Mutating a nanobody against 5-formyltetrahydrofolate cyclo-ligase

The target was 5-formyltetrahydrofolate cyclo-ligase from Oxalobacteraceae, an enzyme of folate metabolism. The binding site lay mainly on two helical stretches and the loops that follow them. All structures and effects on binding described here were estimates from a prediction model, not measurements.

Target sequence: MQNKTELRKTLLASRNAITDEQRQLWDKQLVEKIMAWWTIKRLHTIGVYWPMRGEPDLNAAYATLAELGVQLALPVVVRDNAPLKFCAWTPGDPVIKDRYGAAVPADQHTELQPQALIIPCVGFNTQRFRLGYGGGFYDRTLASVPRPHTIGVAYAHAETVFSADPYDIALDMVMTPSMTLAQDHA

Starting nanobody sequence: QVQLVESGGGLVQAGGSLRLSCAASGFTLGMSIVHWYRQAPGKEREWVAAITIGVNFKHYADSVKGRFTISRDNAKNTVYLQMNSLKPEDTAVYYCNVVKLRRFLPNLEYWGQGTQVTVSA

Structure prediction before any mutation:
Amino acid sequence: MQNKTELRKTLLASRNAITDEQRQLWDKQLVEKIMAWWTIKRLHTIGVYWPMRGEPDLNAAYATLAELGVQLALPVVVRDNAPLKFCAWTPGDPVIKDRYGAAVPADQHTELQPQALIIPCVGFNTQRFRLGYGGGFYDRTLASVPRPHTIGVAYAHAETVFSADPYDIALDMVMTPSMTLAQDHA
Amino acid sequence: QVQLVESGGGLVQAGGSLRLSCAASGFTLGMSIVHWYRQAPGKEREWVAAITIGVNFKHYADSVKGRFTISRDNAKNTVYLQMNSLKPEDTAVYYCNVVKLRRFLPNLEYWGQGTQVTVSA
């Protein structure tokens, strides 16, 4: 069993080494995949993430979805060990940094209940379990019902082998620029 | 009265081309997702292509990529499906579906009656 702390460190180093040219190509491919998914699902409220730490930059998808009338929301930490809340955000709205360094909407008056979440992954495995930054905020969020539809996003390097913890929740879908993993029937 | 009318179907030999039209009346396409679906006899309906009007995003089923092109004529309130290099497997009734997007209200969904495409060997 790989130590997950060491695995995260390795995957983050690999992600940080990706060139700007490669990121532009892969981000464009992921944006196209998110848009294709949306044309089929037609959801009107989606939780997204602010790209940081070398995460895939999906802002072109956010701008397009908002132009089409989709309500977007960014995750906000309420307190340690609690589920995330999702506050309305439109591209161009002001953001501030919270105490964890994450960008959150400056105006947090409107909480939304997303129909789907787009979730950045440090790593993922073939069973669609997510390796995140270690804080467990998404896992706690997904433990509640009703559960939104979940799409993990990552670059291809992030596919790896690890065992999920007993209470981890498999994502419904994981997208990389070249591949999509989706839940299968048994 | 709101209508979607498909046209341009017919009989064509394998390798040939057809252009289908989906004309909207009674509403402006505006911000809409326009889908083409097809259904062969005895088979389930299958998604073919989509265009998201307003942002000009286009997406195709793997079975038709490189052969089919979806487009819009802004002046005619019409979406087209250009079908090239047709195969007998493309034989089906083709349906136009419009999902009209509305900010803060449920989307509206409309279907056409379909147009037959028959591709002979």
């Amino acid at each position: 069993m790989q130590n997950k702390t060491e695995l995260r460190k390795t995957l983050l180093a690999s992600r940080n080494a990706i060139t700007d040219e490669q990121r532009q190509l892969w981000d464009k491919q992921l944006v196209e995949k998110i848009m294709a998914w949306w044309t089929i699902k037609r959801l009107h409220t989606i939780g997204v993430y602010w790209p940081m730490r070398g995460e895939p930059d999906l802002n072109a998808a956010y701008a397009t979805l908002a132009e089409l009338g989709v309500q977007l929301a960014l995750p906000v930490v309420v307190r340690d060990n609690a589920p995330l809340k999702f506050c309305a955000w439109t591209p161009g709205d002001p953001v501030i940094k919270d105490r964890y360094g994450a960008a959150v909407p400056a105006d947090q008056h409107t909480e939304l209940q997303p129909q789907a979440l787009i979730i950045p992954c440090v790593g993922f495995n073939t069973q669609r379990f997510r390796l995140g930054y270690g804080g467990g905020f998404y896992d706690r969020t997904l433990a509640s019902v009703p559960r939104p539809h979940t799409i993990g996003v990552a670059y291809a390097h992030a596919e790896t082998v690890f065992s999920a913890d007993p209470y981890d929740i498999a994502l419904d879908m994981v997208m990389t620029p070249s591949m999509t993993l989706a839940q299968d029937h048994a | 009265q709101v209508q979607l009318v498909e046209s341009g179907g017919g009989l064509v030999q394998a390798g040939g081309s057809l252009r289908l039209s989906c004309a909207a009346s009674g509403f402006t396409l505006g911000m809409s997702i326009v889908h083409w679906y097809r259904q062969a006899p005895g088979k389930e309906r299958e998604w073919v292509a989509a265009i998201t009007i307003g942002v000009n995003f286009k997406h195709y089923a793997d079975s038709v990529k490189g052969r089919f092109t979806i487009s819009r004529d802004n002046a005619k309130n019409t979406v087209y499906l250009q079908m090239n290099s047709l195969k007998p497997e493309d034989t089906a009734v083709y349906y136009c579906n419009v999902v009209k997007l509305r900010r803060f209200l449920p989307n509206l969904e409309y279907w056409g009656q379909g147009t037959q495409v028959t591709v002979s060997a």

Residues are numbered sequentially along each chain, not by an antibody scheme. The target offered nonpolar surface at Met35, Ala36, Trp38, Ile40 and Leu68, along with the polar Thr39 and the charged Arg42 and Glu67. The nanobody met this site with all three binding loops, CDR1 to CDR3. Each mutant was made from the best design so far, called the parent sequence, and compared with it.

The first mutant had tyrosine in place of Gly54 in CDR2, and predicted binding was greatly reduced. The glycine had only grazed target Glu67, and the mutant could not be placed reliably on the target. A rigid ring may have been hard to accommodate there.

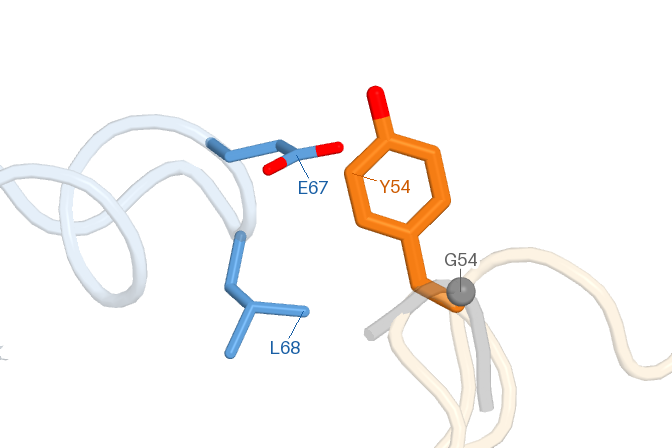
Tyrosine in place of Gly54, laid onto the parent's pose near target Glu67 and Leu68, with the old side chain gray, the new one orange and target residues blue. These views use one predicted model apiece and draw its polar contacts as dashes; the text goes by what most predictions agree on, which may be fewer bonds.

Histidine in place of Phe57 in CDR2, with arginine in place of Asn107 in CDR3, ranked far worse. Phe57 had rested on target Glu32, Met35, Ala36 and Thr39, while Asn107 had brushed target Arg42. No dependable pose emerged, but either a more polar ring on the helix or a positive charge near Arg42 could have been costly.

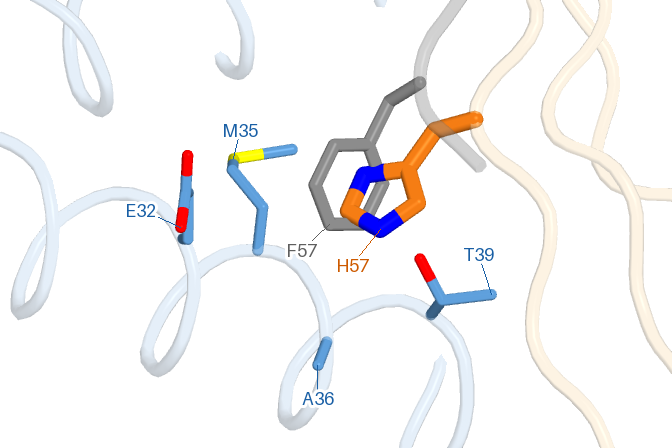
Histidine in place of Phe57, with target Glu32, Met35, Ala36 and Thr39.

Tryptophan in place of Ile33 in CDR1 was predicted to impair binding severely. The isoleucine had nestled against target Trp38, Thr39 and Arg42. The mutant's position was uncertain, perhaps because that space could not hold so large a ring.

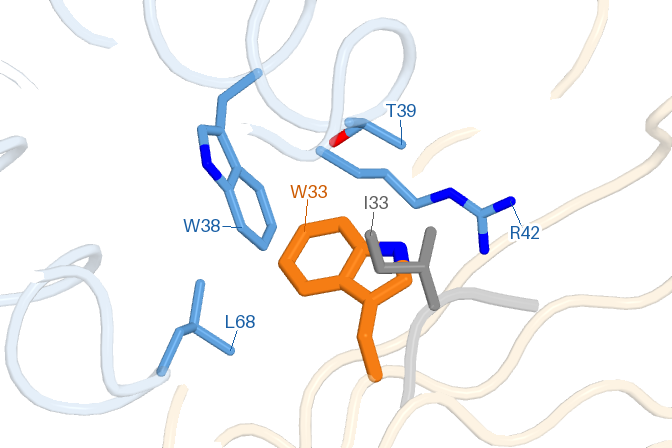
Tryptophan in place of Ile33, with target Trp38, Thr39, Arg42 and Leu68.

With glycine in place of Asn97 and isoleucine in place of Leu101, both in CDR3, computed binding went down sharply. Asn97 had scarcely reached target Arg42, whereas Leu101 had lain against target Trp38 and Leu68. A loosened loop or a poorer nonpolar fit was plausible, but the modelled complex was too uncertain to tell.

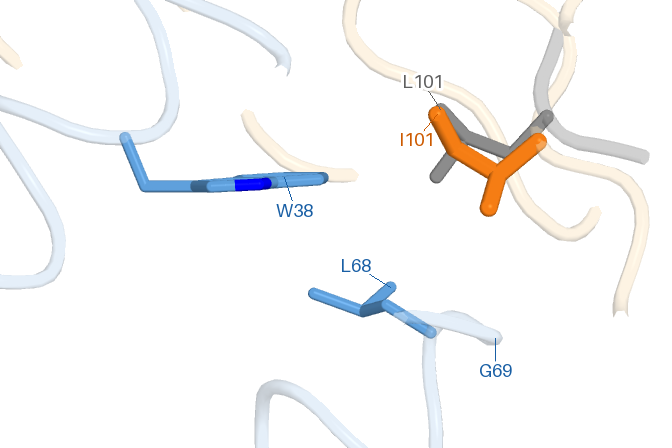
Isoleucine in place of Leu101, with target Trp38, Leu68 and Gly69.

Valine in place of Ile33, with proline in place of His59 in CDR2, ranked far worse. Ile33 had met target Trp38, Thr39 and Arg42, and His59 had met target Ala36, but the new contacts could not be established. Valine offers less surface and proline lacks a backbone hydrogen bond donor, so either might have contributed.

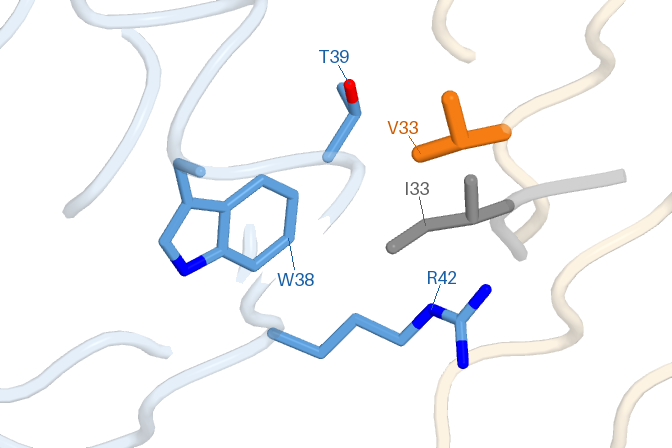
Valine in place of Ile33, with target Trp38, Thr39 and Arg42.

Valine in place of Thr52 in CDR2, still on the starting sequence, was predicted to improve binding greatly. Both side chains touched target Leu68. They have nearly the same shape, but valine carries a methyl where threonine has a hydroxyl, which probably avoided burying a polar group against the leucine. This mutant became the parent sequence.

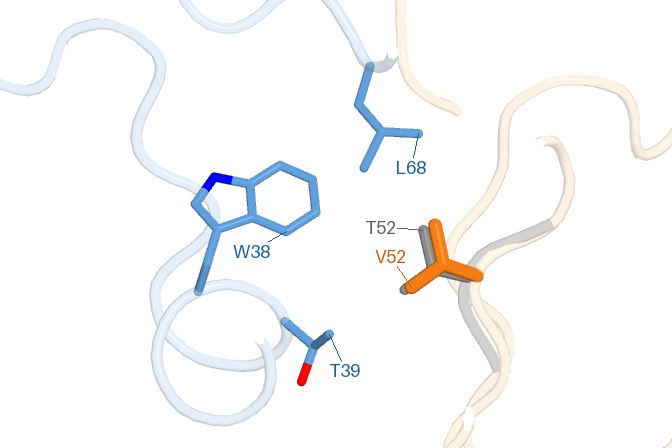
Valine in place of Thr52, with target Trp38, Thr39 and Leu68.

The next mutant had valine in place of Ile33 and leucine in place of Val99 in CDR3, and predicted binding was weaker. Val33 kept target Trp38 but lost Thr39, while Leu99 touched target Arg42 as before. Nanobody Tyr37 and Asn97 gained hydrogen bonds to that arginine, and Val52 reached target Trp38, yet these additions apparently did not compensate.

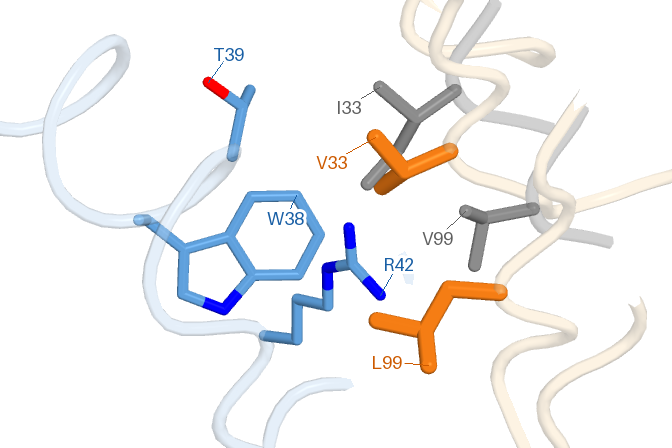
Valine in place of Ile33 and leucine in place of Val99, with target Trp38, Thr39 and Arg42.

Tyrosines in place of Phe104 and Asn107 in CDR3 improved predicted binding. Phe104 had lacked a steady partner, but Tyr104 met target Gln71. Tyr107 lay against target Arg42 and His44, which the asparagine had only skimmed, and nanobody Val52 gained contact with target Trp38. The broader interface probably helped, though neither mutation was tested alone. Both were carried forward.

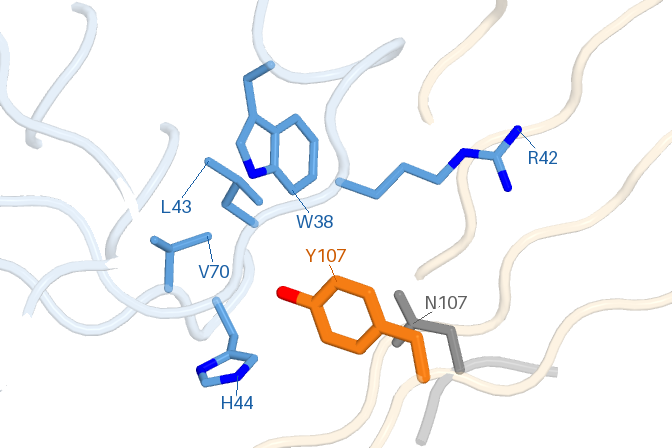
Tyrosine in place of Asn107, with target Trp38, Arg42, Leu43, His44 and Val70.

Lysine in place of Arg103 in CDR3 left predicted binding essentially unchanged. It kept the positive charge and firmed up a marginal contact with target Gly69, apparently to little effect. The parent sequence was retained.

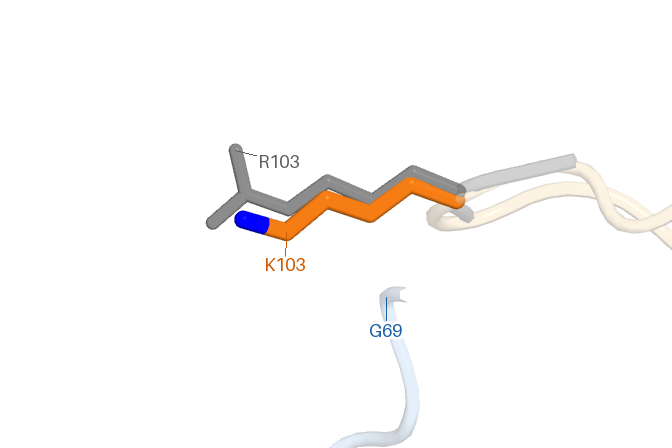
Lysine in place of Arg103, with target Gly69.

Serine in place of Asn97, with arginine in place of Tyr104, ranked about the same and was not kept. Serine gave up a faint contact with target Arg42, and arginine took over the contact with target Gln71. Position 104 therefore seemed not to require a ring.

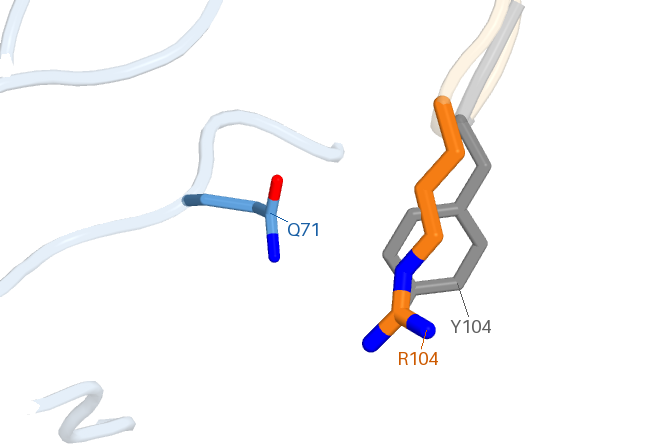
Arginine in place of Tyr104, with target Gln71.

With tyrosine in place of Phe57 and leucine in place of His59, computed binding went down. Phe57 had covered target Met35, Ala36 and Thr39, but tyrosine kept only Met35. Leu59 spread beyond target Ala36 to Glu32, Met35 and Thr39, while nanobody Val52 lost target Trp38. The leucine seemed an inadequate substitute for the ring's lost coverage.

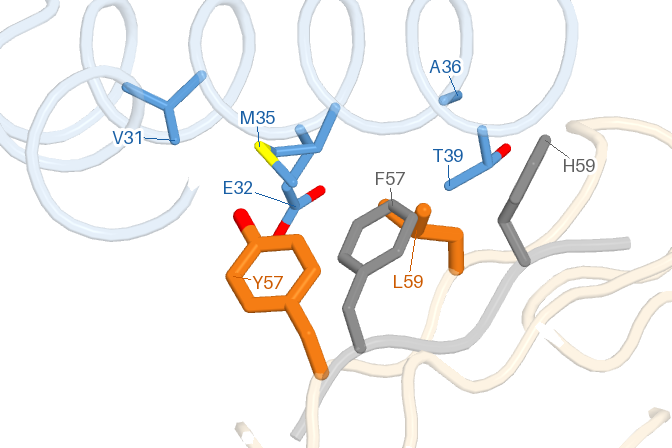
Tyrosine in place of Phe57 and leucine in place of His59, with target Glu32, Met35, Ala36 and Thr39.

Serine in place of His35 in CDR1, with isoleucine in place of Phe57, reduced predicted binding. His35 had touched target Thr39 and hydrogen bonded to its backbone, whereas serine bonded to target Arg42. Ile57 held only target Met35. Thinner coverage of the helix may have outweighed new contacts of nanobody Ile33 with target Arg42 and nanobody Val52 with target Thr39.

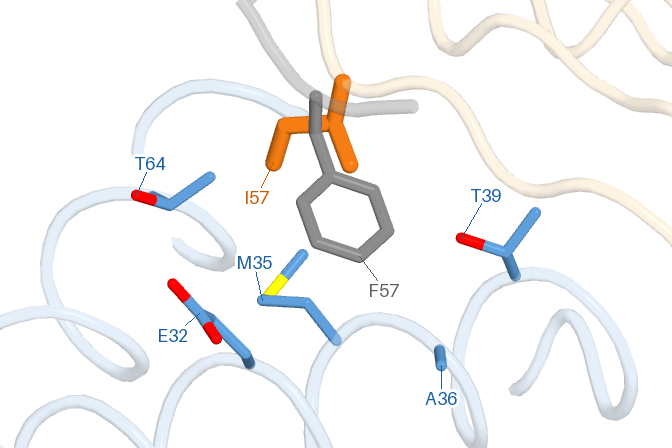
Isoleucine in place of Phe57, with target Glu32, Met35, Ala36, Thr39 and Thr64.

Phenylalanine in place of Gly54, with leucine in place of Phe57, ranked far worse. In the parent sequence, Gly54 had grazed target Glu67 and Phe57 had covered target Met35, Ala36 and Thr39. The mutant had no trustworthy pose, echoing the earlier ring at position 54, although the leucine may have shared the blame.

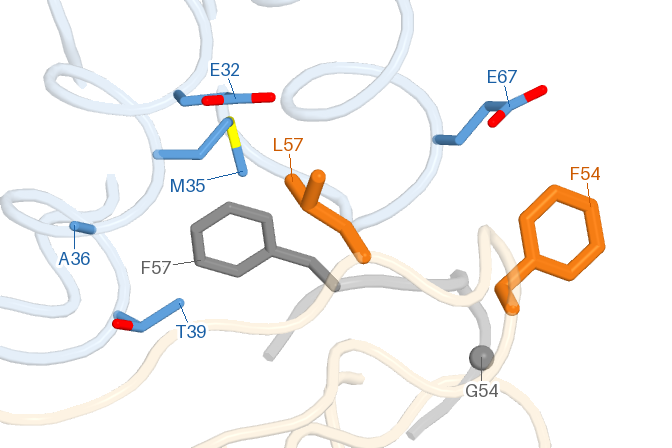
Phenylalanine in place of Gly54 and leucine in place of Phe57, with target Met35, Ala36, Thr39 and Glu67.

With lysines in place of Gly54 and Arg103, computed binding went up. Lys54 lay along target Glu67 and Leu68, and Lys103 met target Gly69. Target Thr39 gained contact with nanobody Val52 but lost its contact with Phe57 and its hydrogen bond to His35. Since Lys103 alone had been neutral, Lys54 was the likelier cause. Unlike an aromatic ring, its flexible, positively charged chain could suit both the leucine and the acidic glutamate. Both lysines entered the parent sequence.

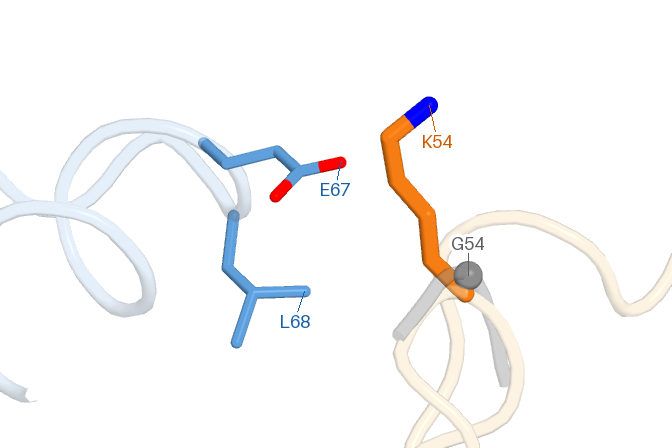
Lysine in place of Gly54, with target Glu67 and Leu68.

Threonine in place of His35, with lysine in place of Phe57, was predicted to impair binding. Thr35 lost touch with target Thr39. Phe57 had covered target Glu32, Met35 and Ala36, whereas lysine merely brushed Glu32 and Thr64. Nanobody His59 gained contact with target Met35 and Thr39, hydrogen bonding to the latter, but this apparently fell short of replacing the two rings.

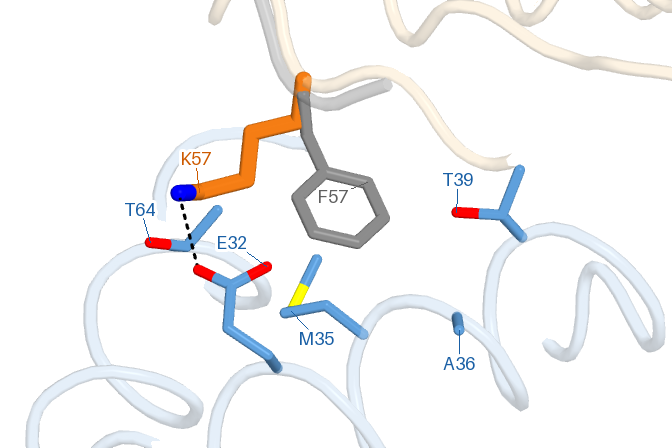
Lysine in place of Phe57, with target Glu32, Met35, Ala36, Thr39 and Thr64.

Proline in place of Val52 made predicted binding far weaker. Proline retained target Thr39 and Leu68 but lost Trp38, and nanobody Lys103 left target Gly69. Such modest changes did not fully explain the drop, and proline may also have strained the CDR2 backbone.

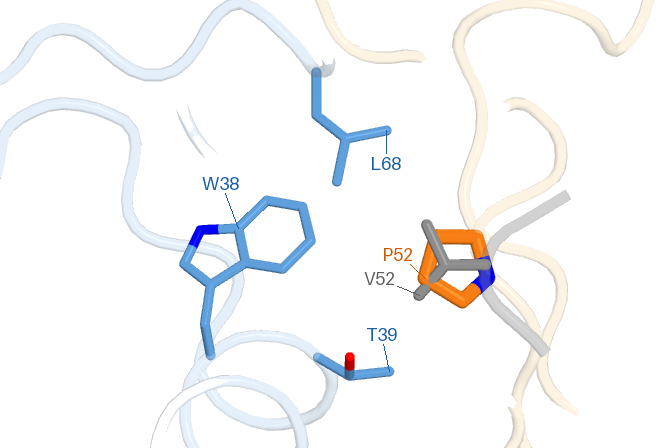
Proline in place of Val52, with target Trp38, Thr39 and Leu68.

Valine in place of Tyr107 left predicted binding about the same. Tyrosine had touched target Arg42, Leu43 and His44 and hydrogen bonded to the Leu43 backbone, whereas valine kept only Arg42. Nanobody Phe57 also lost target Glu32. In possible compensation, nanobody Tyr104 settled against target Gly69 and Val70, forming a backbone-to-backbone hydrogen bond with Gly69. The mutation was not kept.

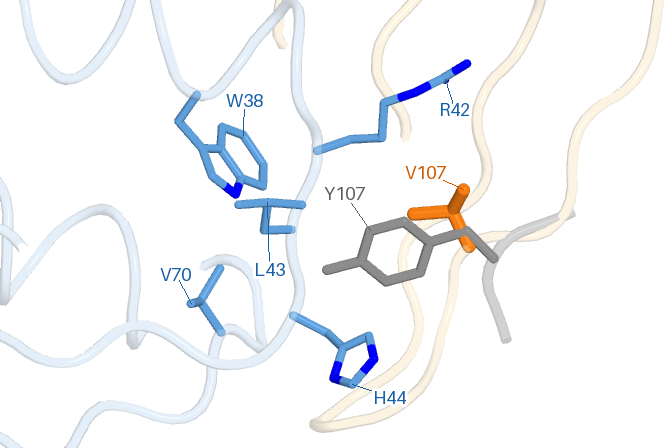
Valine in place of Tyr107, with target Trp38, Arg42, Leu43, His44 and Val70.

The best design thus differed from the start by Val52, Lys54, Lys103, Tyr104 and Tyr107. It ranked far better than the starting nanobody, and its interface was predicted with confidence.

Final nanobody sequence: QVQLVESGGGLVQAGGSLRLSCAASGFTLGMSIVHWYRQAPGKEREWVAAIVIKVNFKHYADSVKGRFTISRDNAKNTVYLQMNSLKPEDTAVYYCNVVKLRKYLPYLEYWGQGTQVTVSA

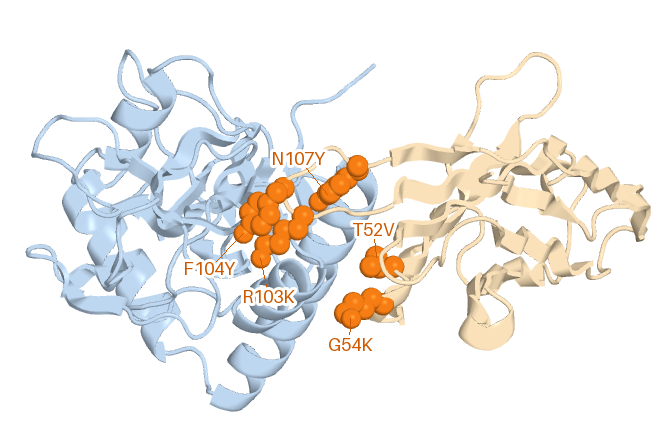
The final complex, with the target pale blue, the nanobody pale orange and side chains that differ from the start as orange spheres.

Against this target, the predictions favored a nonpolar core over Trp38 and Leu68, supplied by nanobody Met31, Ile33, Val52, Val55 and Leu101, with valine much preferred to threonine or proline at position 52. Nanobody His35, Trp47, Phe57 and His59 covered the helix bearing target Thr39, and every mutant lacking Phe57 ranked worse, although each carried a second mutation. Target Arg42 was held by nanobody Val99, Tyr107 and a salt bridge from Glu109. At the rim, the predictions favored a flexible, positive side chain at nanobody position 54 and side chains at 104 and 107 that reached the target, not necessarily aromatic ones. They disfavored bulky rings at positions 33 and 54, and both mutants with a proline in CDR2. Extra hydrogen bonds did not improve predicted binding when nonpolar fit was lost alongside them.